A single glutamine stood out in the site on this bacterial peptidoglycan-binding protein, because both interface helices of a 92-residue minibinder converged on it. All structures and binding outcomes described here were computer predictions, not measurements.

Target sequence: MMASDDNIAALQEALDICGYKPGKHDGVMGKRTRNAIRDFQKDAGVDVDGDVGPQTRGALAQRLSEVAVRAQHLAGFFQGGGQSVEDEL

Starting binder: ESAFMLSLRIMRIAAELLKDAKLEERPTAIKAFKEVIDSMVKYASPKKKKAMKKLQTKINKVLAKIGKTENAKDYIKELESLLDELEKVIKQ

Modelled complex:
Amino acid sequence: MMASDDNIAALQEALDICGYKPGKHDGVMGKRTRNAIRDFQKDAGVDVDGDVGPQTRGALAQRLSEVAVRAQHLAGFFQGGGQSVEDEL
Amino acid sequence: ESAFMLSLRIMRIAAELLKDAKLEERPTAIKAFKEVIDSMVKYASPKKKKAMKKLQTKINKVLAKIGKTENAKDYIKELESLLDELEKVIKQ
């Protein structure tokens, strides 16, 4: 069977965090969600099929990690004492 | 602290994606988890750092089990409980 509604909603939230526009995080694989998946797949260099297969999930997990790590670096910069995030950009 | 709450959101998303991941698909999500918690500990305030390191140790132990166990649903549930504890530390 396919992924649960909660899993699809998590995917929609992941796409949104990465800057794509999946629509509502409602667990429904609608047109906006599939378009957002395709846009991500193009940028990630994986098969552009609008489906969430192993390649797409792996690439998305990697992109999410990068977003989180950069956000931590920025927070450290503004809270003082830490490394400047601008040196890494 | 919005950056720590964003990191928590990301870890919860990764935990949800692990529920339907085949064994071979899990290493990428597990790596993402480890990178995020490592970064959170690095940038944690002195007051919170000890508690976060303790949770990091527990989280990494559970992630190792998730990476090696075909049916990891119970371990993923344990991971979600540890994320609930982490949220409490973030919000202190």

That glutamine, Gln72, hydrogen-bonded to binder Ser7 and lay against binder Phe4, Met40 and Tyr43. Further along, binder Ile10 and Ile13 covered a largely nonpolar stretch including target Ala10, Ala14, Ile17 and Leu64, beside a salt bridge from binder Arg9 to target Glu13.

A script chose the mutations, each of which refers to a binder position. Every variant was built on the best design so far, the incumbent, and its mutations were kept only if it displaced that design.

## Variant 1

With Ala3 to Leu, Arg9 to Met and Glu25 to Arg, the predicted interaction with the target suffered. The original residues had met target Ala71, Glu13 and Pro54, respectively. Methionine could not have preserved the salt bridge to Glu13, but the variant had no reliable modelled placement, and no single mutation could be blamed.

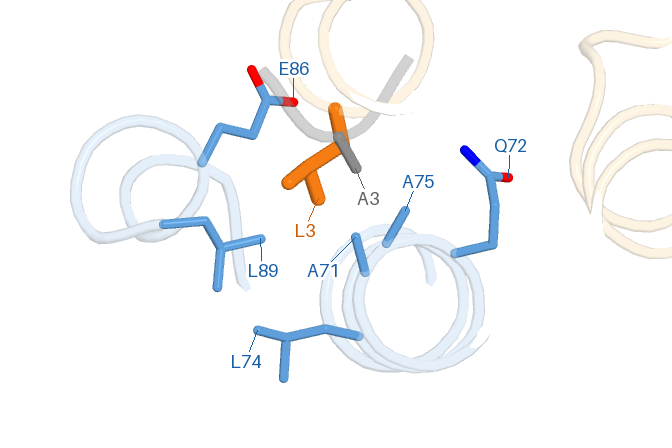
Ala3 to Leu near target Ala71, Gln72 and Ala75, with the old side chain gray, the new one orange and target residues blue. In every panel, a dashed line is a polar contact in that particular model; the text goes by what most predictions agree on, which may be fewer bonds.

## Variant 2

Ile13 to Arg gave a variant predicted to associate less readily than the incumbent. Isoleucine had rested on target Ala10, Glu13 and Ala14. Although the new complex was too uncertain to interpret, a long, charged side chain probably suited the two alanines poorly, even with a glutamate nearby.

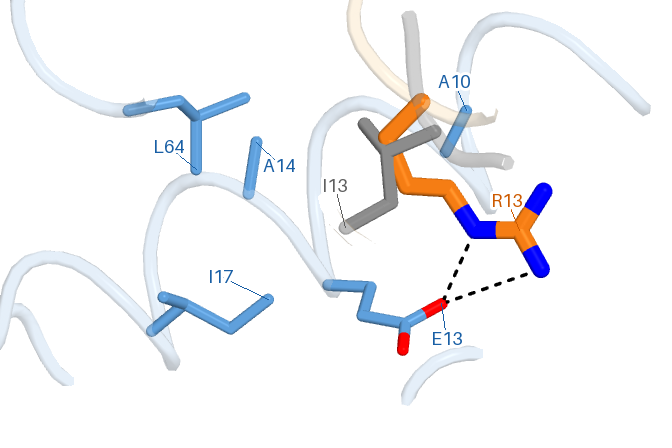
Ile13 to Arg among target Ala10, Glu13, Ala14 and Ile17.

## Variant 3

After Glu16 to Phe, the binder was expected to hold the target about as strongly as before. The ring kept the packing against target Asp6, Asn7 and Ala10 and removed a negative charge close to Asp6. A backbone hydrogen bond to Asn7 disappeared while binder Asp20 gained a bond to that residue, so the changes may have cancelled.

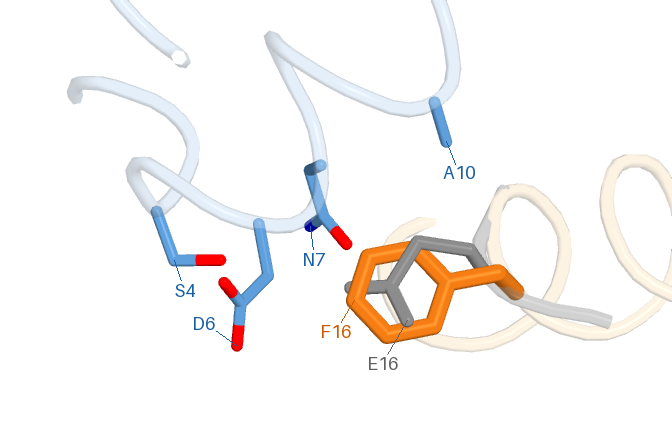
Glu16 to Phe beside target Asp6, Asn7 and Ala10.

## Variant 4

The Leu17 to Trp variant was predicted to bind far more avidly, and it became the incumbent. Leucine had only grazed target Asn7 and Leu11, whereas tryptophan reached Ala10, Leu11, Ala14, Arg57, Leu60, Ala61 and Leu64. The broad indole apparently filled a mostly hydrophobic pocket between target helices. That seemed to outweigh small losses elsewhere, such as the contact of binder Ile10 with target Val67.

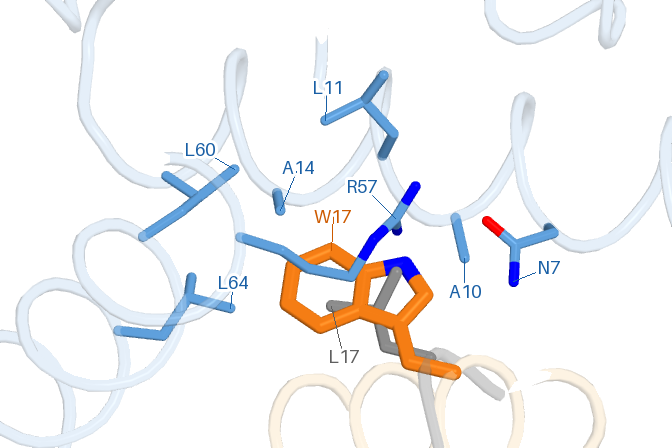
Leu17 to Trp amid target Ala10, Leu11, Ala14, Arg57, Leu60 and Leu64.

## Variant 5

The modelled interaction suffered badly from Ser39 to Val. Both side chains lay against target Val69 and Gln72, so the contacts did not explain the loss. Valine branches close to the backbone and lacks a hydroxyl, and that shape may have been awkward at this point in the binder's second helix.

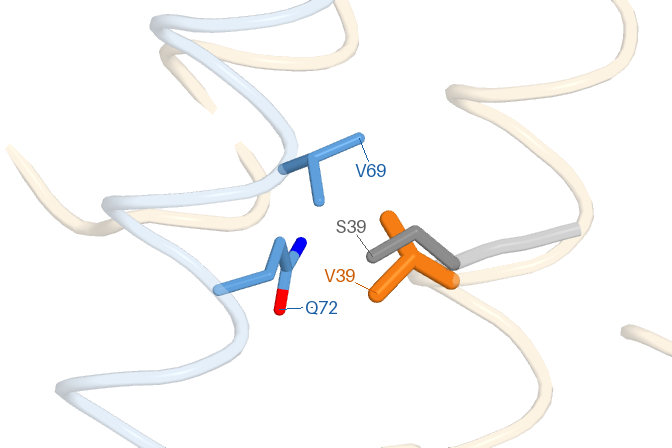
Ser39 to Val next to target Val69 and Gln72.

## Variant 6

Combining Leu6 to Met, Ala32 to Met and Tyr43 to Arg made predicted association much less favorable. Position 6 lost its hold on target Ile17 and only brushed Val67 and Ala71. Binder Met32 added target Leu64 and Ser65 to its Ala61 contact, and binder Arg43 hydrogen-bonded to target His73. The added contacts did not rescue the variant, and the source of the damage was not isolated.

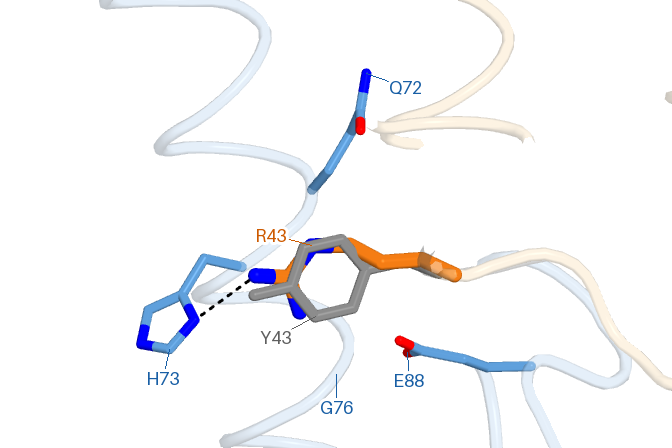
Tyr43 to Arg near target Gln72, His73 and Gly76.

## Variant 7

Carrying Ile10 to Trp, Ile13 to Thr and Val36 to Ala, the binder was computed to attach far less strongly. The isoleucines had covered the nonpolar stretch around target Ala14 and Ile17, and the valine had sat on target Ser65 and Ala68. No dependable arrangement of the complex emerged. Enlarging one side chain while shrinking two plausibly spoiled the fit of this face.

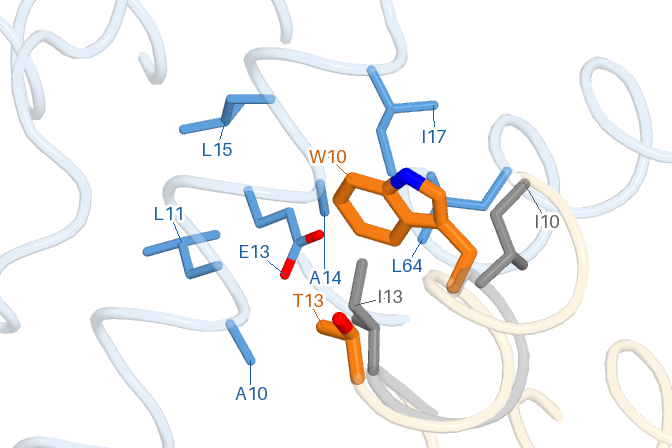
Ile10 to Trp and Ile13 to Thr, overlaid on the incumbent's pose, near target Ala10, Ala14, Ile17 and Leu64.

## Variant 8

The Glu16 to His variant was expected to bind much less avidly than the incumbent. Glutamate had leaned on target Asp6 and Ala10 despite sharing the aspartate's charge. Histidine scarcely reached target Asn7 and Ala10, and binder Trp17 also lost Ala10. Since phenylalanine had kept the packing and been tolerated, albeit before Trp17 was present, coverage here seemed to matter more than charge.

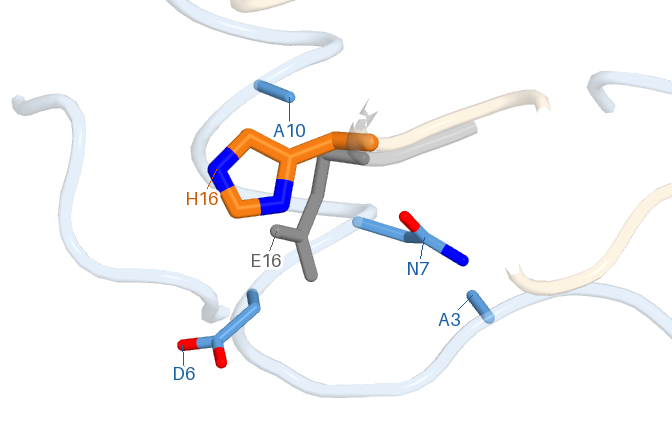
Glu16 to His alongside target Asp6, Asn7 and Ala10.

## Variant 9

Ala3 to Pro left the predicted interaction essentially unaffected. Proline retained the contacts with target Ala71 and Gln72, including the backbone hydrogen bond to the latter, and added Ala75. Proline is often accepted in the first turn of a helix, which may explain why it cost nothing evident.

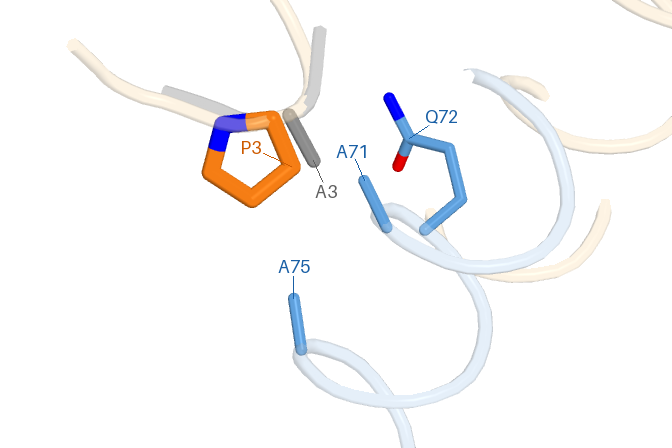
Ala3 to Pro by target Ala71, Gln72 and Ala75.

## Variant 10

With Tyr43 to Ile, the modelled binder associated about as readily as the incumbent. Isoleucine stayed on target Gln72 but gave up His73. Hydrogen bonds to Gln72 were redistributed, forming from binder Ser39 and the Met40 backbone while the one from Ala3 lapsed. This end of the interface appeared able to compensate for losing the ring.

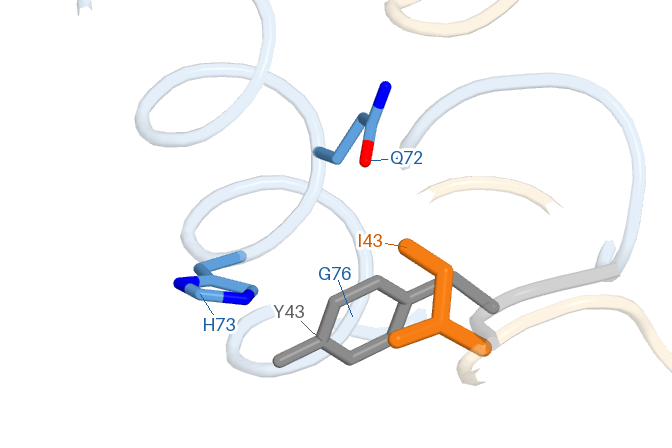
Tyr43 to Ile opposite target Gln72, His73 and Gly76.

## Variant 11

Mutating Trp17 to Thr was predicted to make binding far weaker. The small, polar side chain left the pocket around target Leu11, Leu60 and Leu64 and made only glancing contact with Asn7. A new salt bridge between binder Glu25 and target Arg57 did not make up the difference. Like the comparison with leucine, this suggested a need for a large hydrophobic group.

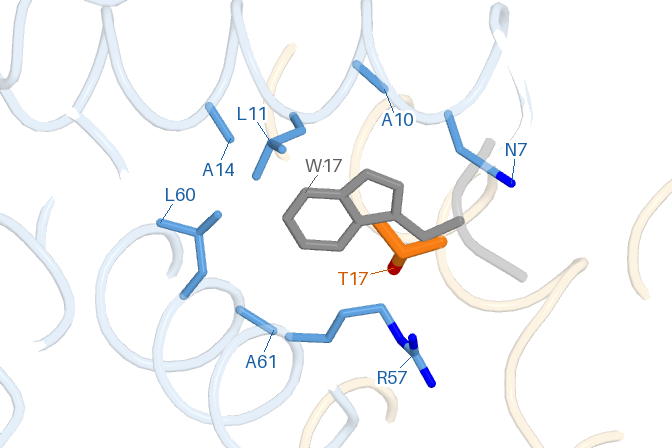
Trp17 to Thr with target Asn7, Leu11, Arg57 and Leu60.

## Variant 12

The variant with Ala14 to Leu, Asp20 to Glu and Ala29 to Tyr was expected to bind more avidly, and all three mutations joined Trp17 in the incumbent. Where the alanines had made little or no contact, Leu14 reached target Ala61, and Tyr29 covered both Ala61 and Arg57, which binder Trp17 no longer touched.

The longer Glu20 exchanged a hydrogen bond to target Asn7 for bonds to the side chain and backbone of Ser4, while binder Trp17 bonded to the Asn7 backbone. Together the mutations seemed to extend the interface around the tryptophan, though none could be credited alone.

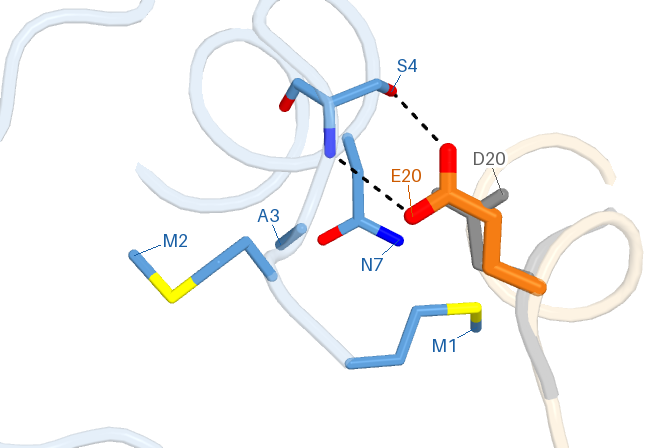
Asp20 to Glu near target Ala3, Ser4 and Asn7.

## Variant 13

Under Phe4 to Leu, Arg9 to Asn and Ala32 to Ile, the computed interaction deteriorated sharply. Binder Leu4 still met target Gln72, but the short, neutral Asn9 lost both the salt bridge to target Glu13 and the packing on Ile17. Binder Ile32 spread onto target Gln62 and Ser65, while binder Thr28 left target Gly58. Either the lost charge pair or crowding at position 32 could have contributed.

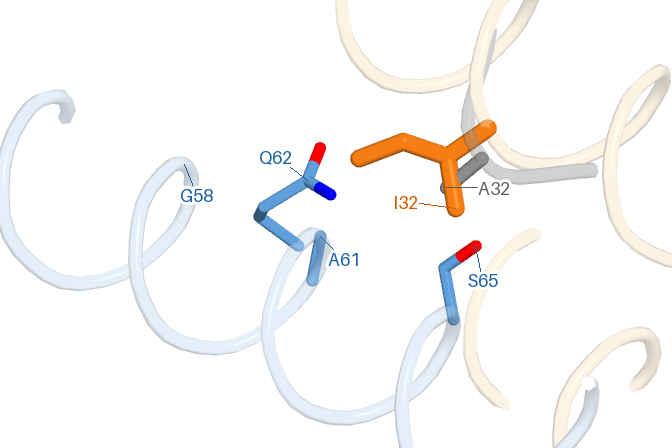
Ala32 to Ile facing target Gly58, Ala61, Gln62 and Ser65.

## Variant 14

Leu6 to Val, Glu16 to Tyr and Ala32 to Gly produced a variant predicted to associate far less readily. Valine fell short of target Ile17, and glycine, which also tends to destabilize helices, lost target Ala61. Tyrosine hydrogen-bonded to the backbone of target Asn7, but binder Trp17 lost its own bond there, and both it and Ile13 parted from target Ala10. These effects could not be separated.

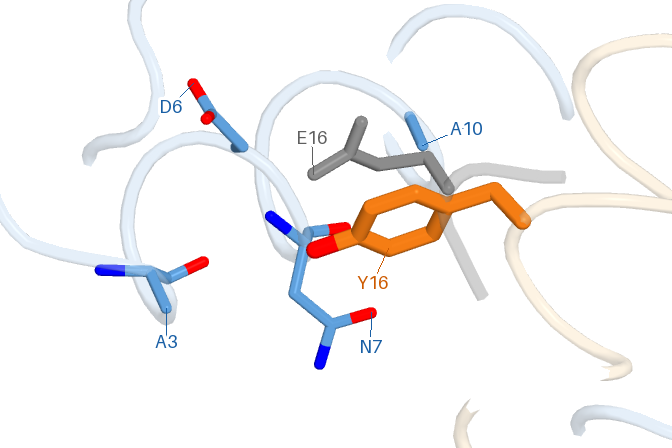
Glu16 to Tyr close to target Asp6, Asn7 and Ala10.

## Variant 15

With Ser39 to His, the binder was expected to attach about as strongly as the incumbent. Histidine lay on target Val69 as serine had, although binder Glu35 lost its hydrogen bond to target Ser65. Tolerance of this larger residue suggested that valine's trouble had been branching or lack of polarity rather than size, though the two were tried on different incumbents.

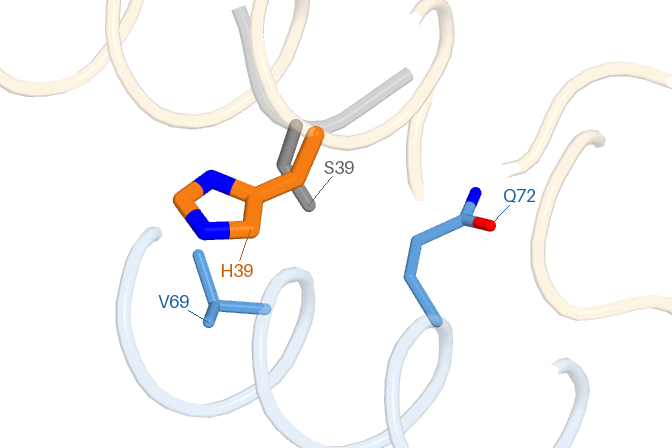
Ser39 to His beside target Val69 and Gln72.

## Variant 16

The Ala72 to Asn variant was predicted to bind about as well as the incumbent. This binder position lay in a loop, and neither side chain made lasting contact with the target, which probably explained the indifference.

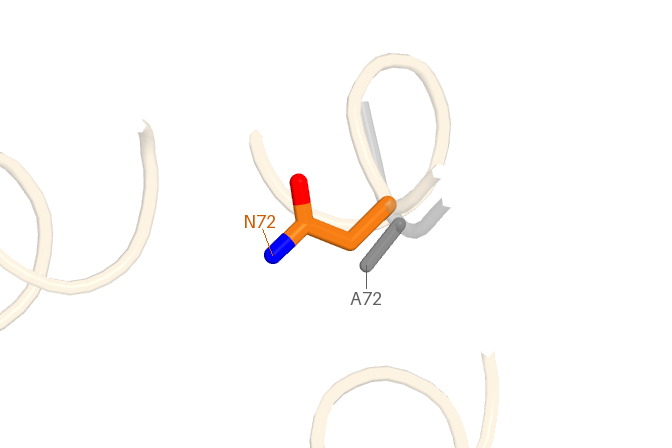
Ala72 to Asn in the binder, with no target residue near enough to draw.

## Variant 17

The predicted interaction suffered heavily with Leu6 to Met, Arg9 to Asn and Ile13 to Glu. Methionine only skimmed target Ile17, and asparagine again forfeited the salt bridge. The new glutamate kept isoleucine's neighbors but placed a negative charge beside the target's own Glu13. Attraction had thus apparently given way to repulsion, although binder Glu16 also lost its packing and the causes remained entangled.

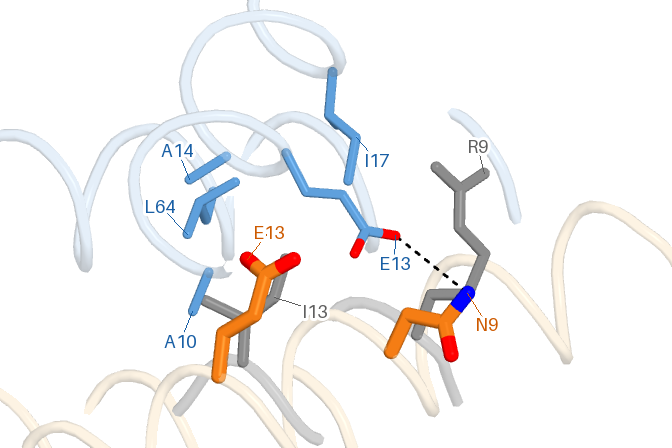
Ile13 to Glu and Arg9 to Asn near target Ala10, Glu13, Ala14 and Ile17.

## Variant 18

After Ala3 to Tyr, Ile10 to Trp and Trp17 to Met, modelled binding was far weaker. Binder Tyr3 reached target Ala75 and Trp10 added target Val67 and Ala71, but binder Leu6 and Arg9 both came off target Ile17. Methionine kept target Leu11, Leu60 and Ala61 while losing Ala10, Ala14 and Leu64. An underfilled pocket fitted the other results at position 17, though bulk at position 10 may also have hurt.

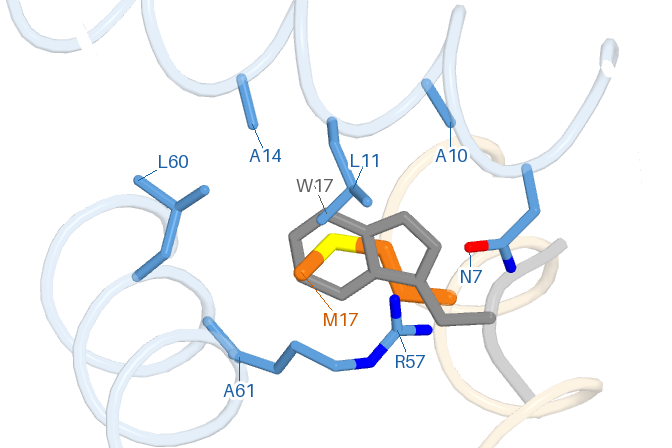
Trp17 to Met among target Ala10, Leu11, Ala14, Arg57, Leu60 and Ala61.

## The best design

Variant 12 was the best overall and was predicted to bind far better than the start. It carried Ala14 to Leu, Leu17 to Trp, Asp20 to Glu and Ala29 to Tyr, and its interface was modelled with confidence.

Final binder: ESAFMLSLRIMRILAEWLKEAKLEERPTYIKAFKEVIDSMVKYASPKKKKAMKKLQTKINKVLAKIGKTENAKDYIKELESLLDELEKVIKQ

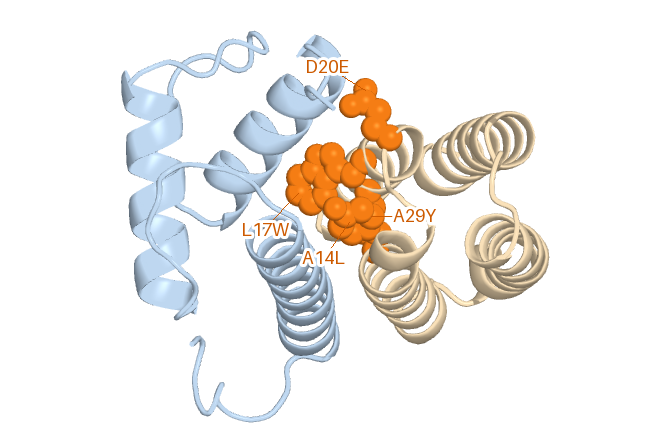
The whole final complex, with the target pale blue, the binder pale orange and side chains that differ from the start as orange spheres.

## What the target wanted

Above all, the predictions favored tryptophan at binder position 17, in the pocket lined by target Leu11, Leu60 and Leu64. Around it they favored binder Leu14, Glu20 and Tyr29 as a set. They also favored a nonpolar Ile13 and, on evidence from combined mutations only, keeping Leu6 and Ile10 against target Ile17, Arg9 paired with target Glu13, and a small alanine at position 32. Near target Gln72 there was more freedom, with proline tolerated at binder position 3, histidine at 39 and isoleucine at 43.

The predictions argued against a smaller residue at binder position 17, a charge at 13, valine at 39, and any replacement at 16 that surrendered the packing on target Ala10. Extra contacts elsewhere did not compensate in variants that disturbed the hydrophobic face of the binder's first helix.